# Fitting a minibinder to an electron transfer flavoprotein domain

A tyrosine on the target's last strand was the landmark of this site, with side chains from a binder helix, a strand and nearby loops gathered around it. The target was an electron transfer flavoprotein alpha/beta-subunit N-terminal domain-containing protein from Pseudomonadota, and the minibinder had 93 residues. All structures and outcomes here were computed, not measured in the laboratory.

Target: MKKQILVIAKCNKVEALRVGVGLTLLNDAVQIDVLGGIEDSPEIREQLEVVDFAEIPYALLDESASAYSRLAADVLRADVVYVI

Starting design: SEFAKQVLAKLIVEAGLDNPMSEEEKEFLKEANAGYFENYDEIGEFTKEQVKKLFAYVEEHPDEIAAKLAELEGDEEKLKEYYVSLVREILSQ

Modelled complex:
């Protein structure tokens, strides 16, 4: 049975993306929600290329009310939530 | 309710890193990610059951929570402490 996993990228966005990729490789369904801005660094670009290749859905969420509504919906849908 | 969803999101985001993973889950993530990651101690986790408990509590106590948020408005450090303490209290039940 396939788990629905939410990875919330808050503090360590490089690690959050890596965790999301690893969990997808184990055949879990992963959604990545990125809070706030995402820095433009070689490490981030590399991880986003892997995320895109693996077709892992991700959302870039600001701190608006609509972003928090989307985050809450993703949280309620998930079987497990990771905050990184 | 929309208020309850907003509070739930805040609880997860603000208190999440203080809700630690078990040692077994840390080992699972290390194995799944084949040495790409070094800081698994900085990962928070919520199970579906924990999320349900948090959401149910917030839906059941909206006035109490709203009053506390209004009291602490503008004090980001105290708001975070409130969210952390609330998560701990709810999940201990």
């Amino acid at each position: 049975m396939k788990k629905q996993i939410l990875v919330i990228a808050k503090c360590n966005k490089v690690e959050a993306l890596r965790v999301g990729v690893g969990l997808t490789l184990l055949n879990d369904a992963v959604q990545i929600d990125v809070l706030g801005g995402i820095e433009d660094s070689p490490e981030i670009r590399e991880q986003l290329e892997v995320v895109d290749f693996a077709e892992i859905p991700y959302a870039l969420l600001d701190e608006s009310a609509s972003a928090y509504s989307r985050l809450a919906a993703d949280v309620l849908r998930a079987d497990v939530v990771y905050v990184i | 309710s929309e208020f309850a969803k907003q509070v739930l999101a805040k609880l997860i985001v603000e208190a999440g890193l203080d809700n630690p993973m078990s040692e077994e889950e840390k080992e699972f993530l290390k194995e799944a990610n084949a040495g790409y990651f070094e800081n698994y101690d900085e990962i928070g986790e919520f199970t579906k059951e924990q999320v349900k408990k948090l959401f149910a509590y917030v839906e059941e106590h909206p006035d109490e929570i709203a009053a506390k948020l209004a009291e602490l408005e503008g004090d980001e450090e105290k708001l975070k402490e409130y969210y952390v303490s609330l998560v701990r209290e709810i999940l201990s039940q």

The binder's short strand paired with the target's backbone at V81 and V83, on either side of that tyrosine, Y82. The binder's first helix lay against the target helix bearing Y68, A72 and L76. Each round applied one or more swaps to the baseline, the best design up to that point.

## Round 1: L17F/G44A/F46Y

L17F/G44A/F46Y ranked about level with the start and was not kept. In the first helix, L17 had nestled against target C11, V83 and I84, whereas phenylalanine only grazed V83. On the binder's strand, A44 and Y46 preserved the backbone pairing, and both leaned on target V83. Losses and gains may have offset each other.

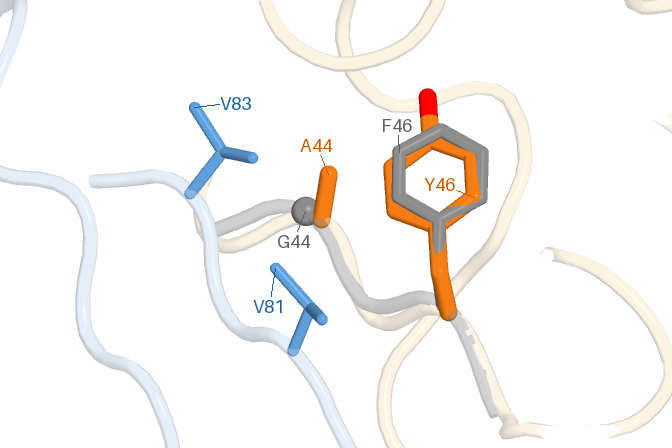
F46Y and G44A beside target V81 and V83, with old side chains gray, new ones orange and target residues blue. Each close-up shows one of several predicted models, with close polar atoms joined by dashes; a bond that most other predictions lack is treated as absent in the text.

## Round 2: K10Q

K10Q made little difference, and the baseline stood. Both side chains reached from the first helix to target Y68, so that contact apparently did not need a positive charge.

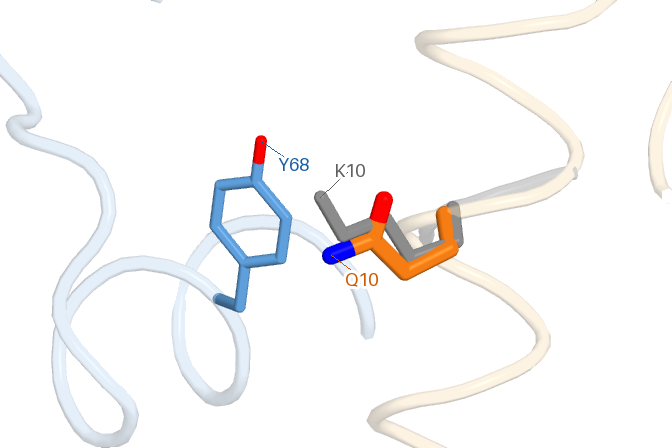
The binder's K10Q beside target Y68.

## Round 3: K5A/D18E/E45Q

With K5A/D18E/E45Q the design was more likely to bind, by the model, and became the baseline. In the first helix, A5 gave up most of lysine's contact with target A72, while position 18 had no lasting contact before or after. On the strand, Q45 lay against target V80 and Y82, as glutamate had. A neutral amide may have suited that largely nonpolar surface better than a charge, but no swap was tested alone.

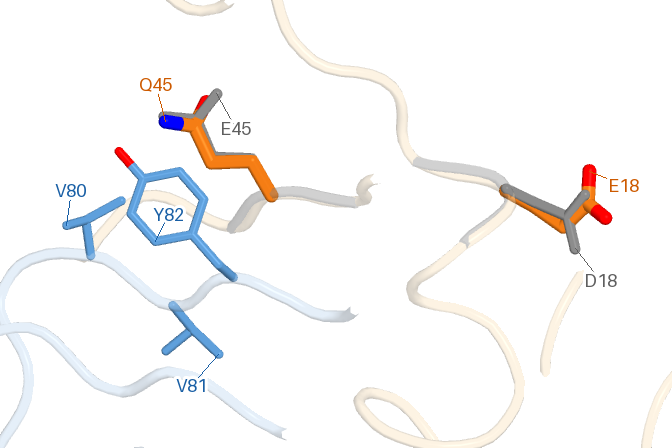
E45Q and D18E, shown with target V80, V81 and Y82.

## Round 4: A4N/A5K/E18D

A4N/A5K/E18D left the ranking essentially unchanged and was set aside. Lysine regained target A72, and binder positions 4 and 18 stayed off the interface. Elsewhere, binder Q6 lost its hydrogen bond to target A65, and binder L8 its contact with target V75. Undoing two earlier swaps at no evident cost hinted that E45Q mattered, though A4N clouded the comparison.

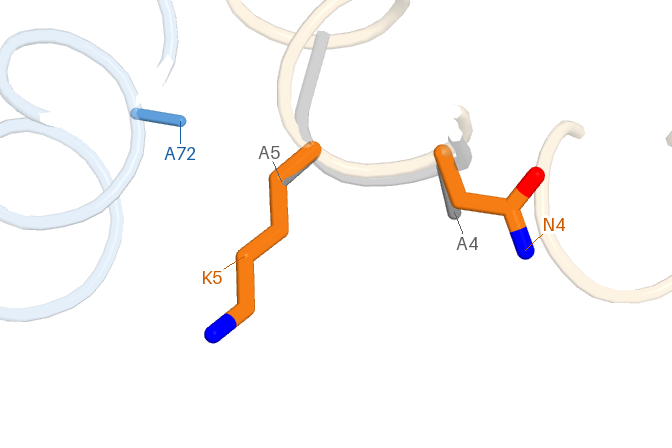
A5K and A4N, shown with target A72.

## Round 5: A9Y/E25F/F28L

The design carrying A9Y/E25F/F28L ranked worse and was dropped. Little A9 had fitted against target Y68, L71 and A72. Tyrosine lost A72, and the hydrogen bonds from binder E2 and Q6 vanished, as though the ring had displaced the first helix.

In the second helix, F25 traded glutamate's hydrogen bond to target Y82 for one through its backbone and met target K3 and V80. Binder L28 kept target L23 but lost L26. Any of the swaps could have contributed to the decline.

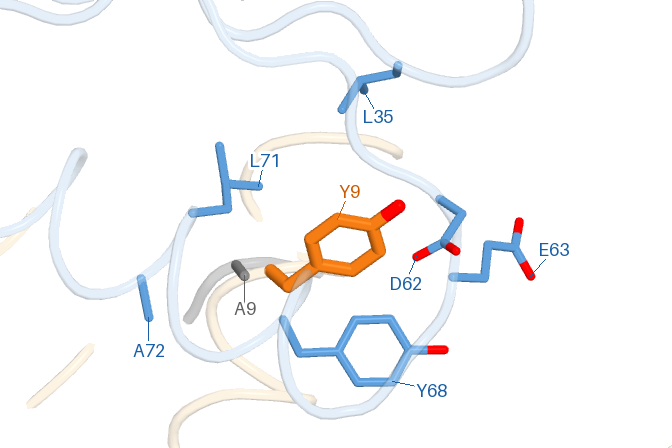
A9Y among target L35, D62, E63, Y68, L71 and A72.

## Round 6: F46H

By the model, F46H made binding less likely, so phenylalanine stayed. The strand's backbone bond to target V81 survived, but the side chain no longer rested on V83, and binder K48 lost its hydrogen bond to target A78. Smaller and more polar, histidine was probably a poorer cover for the valine.

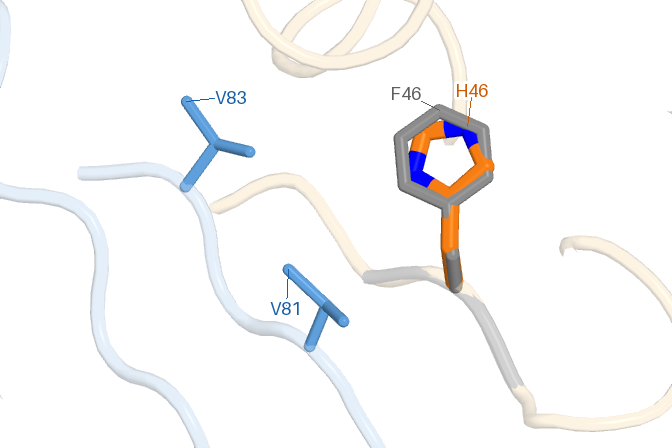
F46H beside target V81 and V83.

## Round 7: L54I

L54I neither helped nor hurt appreciably and was not adopted. Neither isomer at this third-helix position held a lasting contact with the target. Binder E2 lost its hydrogen bond to target S69, suggesting that this bond was dispensable.

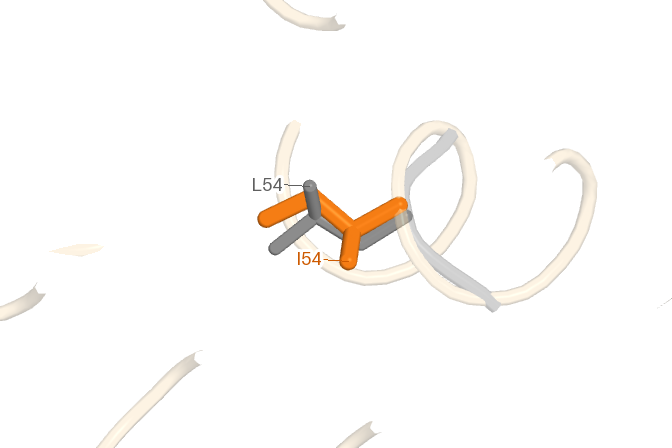
L54I, with no target residue near enough to be drawn.

## Round 8: K10Q

Tried on the newer baseline, K10Q again ranked about the same and was left behind. Glutamine preserved the contact with target Y68, presumably because its methylene groups could lie against the ring much as lysine's did.

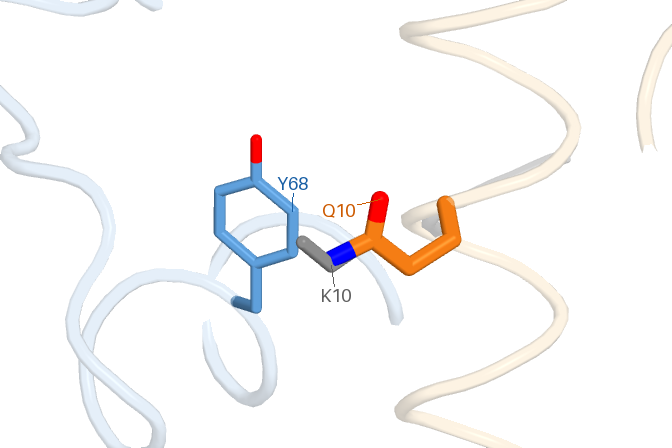
The binder's K10Q next to target Y68.

## Round 9: A9Y/F46V/F55L

A9Y/F46V/F55L ranked far worse and was discarded. Y9 again lost target A72, and the hydrogen bonds from binder E2 and Q6 again disappeared. V46 kept the strand pairing but fell short of target V83, while L55 in the third helix only brushed target L76, where phenylalanine had sat snugly. Weakening these separate hydrophobic patches together plausibly explained the large drop, though the share of each was unknown.

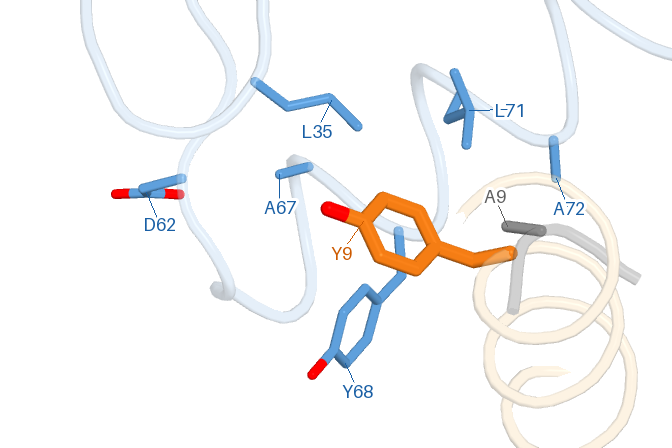
A9Y among target L35, D62, A67, Y68, L71 and A72.

## Round 10: A5K/L17Q/Q45V

The ranking held steady under A5K/L17Q/Q45V, and the baseline remained. K5 recovered target A72. Q17 surrendered target C11 and I84 but kept V83 and hydrogen-bonded to the target's K10, perhaps a fair exchange. V45 retained target Y82 without V80, so glutamine did not appear essential there. Binder A9 and M21 also lost touch with target A72 and Y82, respectively.

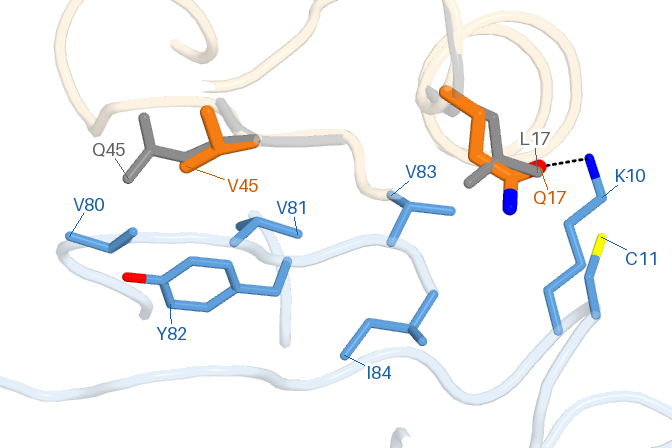
L17Q and Q45V with target K10, C11 and V80 through I84.

## Round 11: N33V

N33V was about as likely to bind as the baseline, by the model, and was not retained. The loop asparagine had skimmed target R18, V19 and G22, while valine settled onto V19. That firmer hydrophobic contact brought no evident benefit.

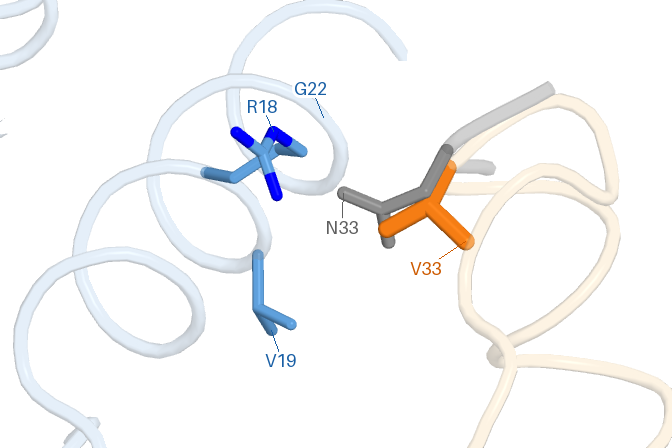
N33V near target R18, V19 and G22.

## Round 12: Q6V

Q6V roughly tied with the baseline, which stayed in place. From the first helix, glutamine had hydrogen-bonded to target S69 and the backbone of A65 and rested against Y68. Valine made only glancing contact with them. Such bonds may add little when water can satisfy the same groups.

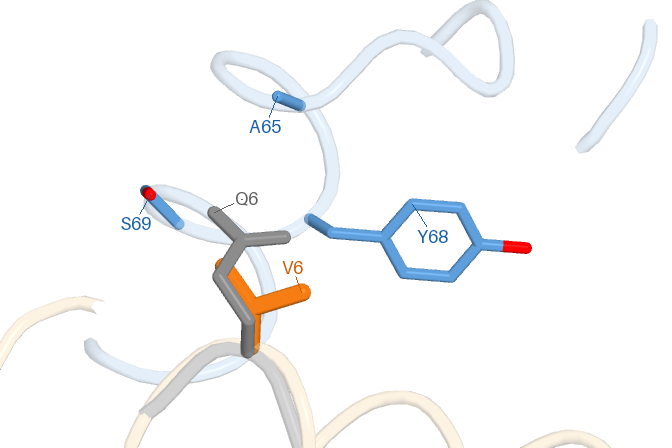
Q6V beside target A65, Y68 and S69.

## Round 13: E2W/E38K/T47N

No real change in rank followed E2W/E38K/T47N, and the swaps were dropped. W2 replaced a hydrogen bond to target S69 with light contact at A65 and S69. In a loop, K38 lost glutamate's faint contact with target E15, while strand residue N47 grazed target D79 as threonine had. Binder A9 also slipped off target A72. The edited positions seemed peripheral.

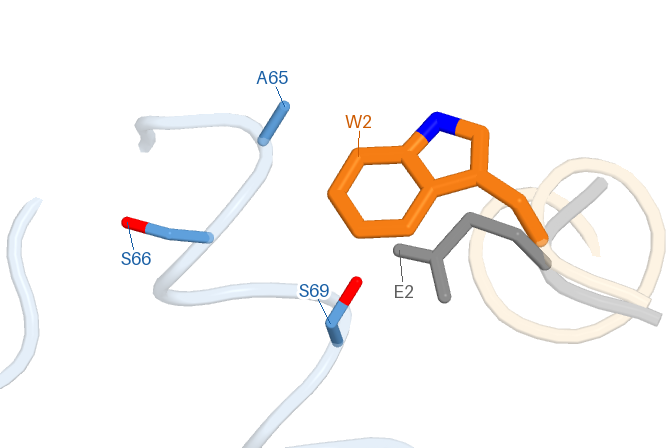
E2W near target A65, S66 and S69.

## Round 14: A4P

A4P ranked better and was carried forward as the baseline. Neither residue made a lasting contact with the target, and binder F37 lost its contact with target E15, so the contacts did not explain the gain. Proline is often tolerated in a helix's first turn, and its rigid ring may have steadied the start of this one.

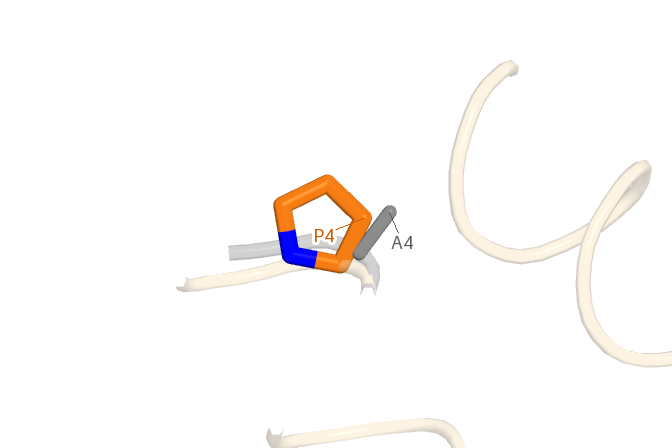
A4P, with no target residue near enough to be drawn.

## Round 15: A5K/K10Q/V58I

A5K/K10Q/V58I came out about even with the new baseline and was not kept. K5 reached target A72, Q10 stayed on target Y68, and position 58 in the third helix remained off the interface. Binder A9 lost target A72, and binder E14 lost a salt bridge to the target's K10, at no apparent net cost.

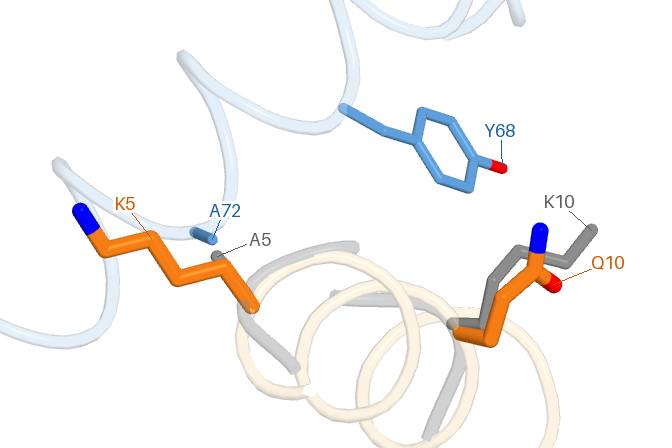
The binder's K10Q and A5K with target Y68 and A72.

## Round 16: L8Y

L8Y left the design less likely to bind, by the model, and was rejected. Leucine had pressed against target L76, whereas tyrosine merely grazed A72. Binder A5 gained contact with target Y68 and S69, and binder Q6 with Y68. Meanwhile, binder E2 and Q6 lost their hydrogen bonds to target S69, and binder A9 left target A72. The bulkier ring probably shifted the first helix out of its seat.

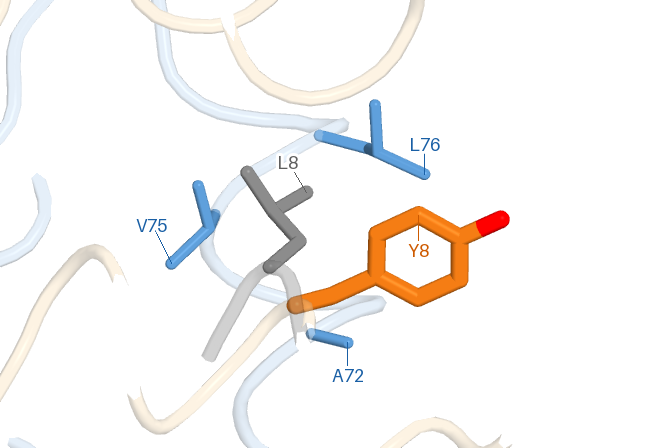
L8Y near target A72, V75 and L76.

## The resulting design and what the target wanted

The best design overall carried A4P/K5A/D18E/E45Q, from rounds 3 and 14. It ranked better than the start, and its interface was predicted with confidence.

Final design: SEFPAQVLAKLIVEAGLENPMSEEEKEFLKEANAGYFENYDEIGQFTKEQVKKLFAYVEEHPDEIAAKLAELEGDEEKLKEYYVSLVREILSQ

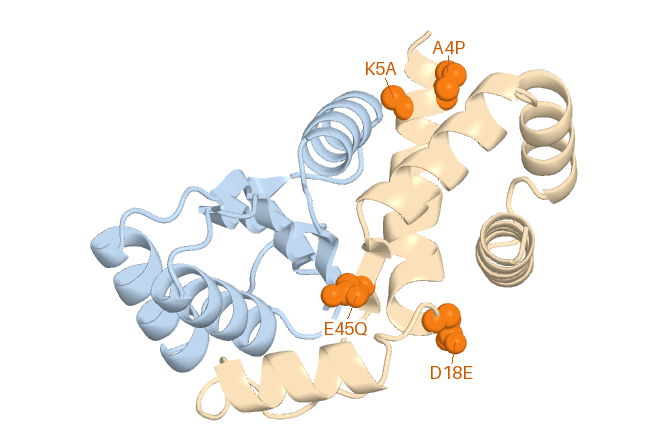
The whole final complex, with the target pale blue, the binder pale orange and the side chains changed by A4P/K5A/D18E/E45Q as orange spheres.

The predictions favored a paired strand surrounded by closely fitted hydrophobic side chains. Binder G44 and F46 bonded to the backbone of target V83 and V81, and position 46 did best with phenylalanine or, in one combination, tyrosine covering V83. A neutral residue seemed to suit position 45, where glutamine hydrogen-bonded to target Y82 in the final model. Binder M21, L29 and I43 also surrounded that tyrosine, and binder K48 formed a salt bridge with target D79, though these were never varied.

Along the target helix, the favored designs had leucine at binder position 8 and phenylalanine at 55 against target L76, with a small alanine at 9. Proline helped at position 4, away from the interface, while polar contacts from positions 2, 6 and 10 tolerated replacement. The predictions argued against tyrosine at 8 and histidine at 46 and, less directly because they came only in combinations, against tyrosine at 9, valine at 46 and leucine at 55.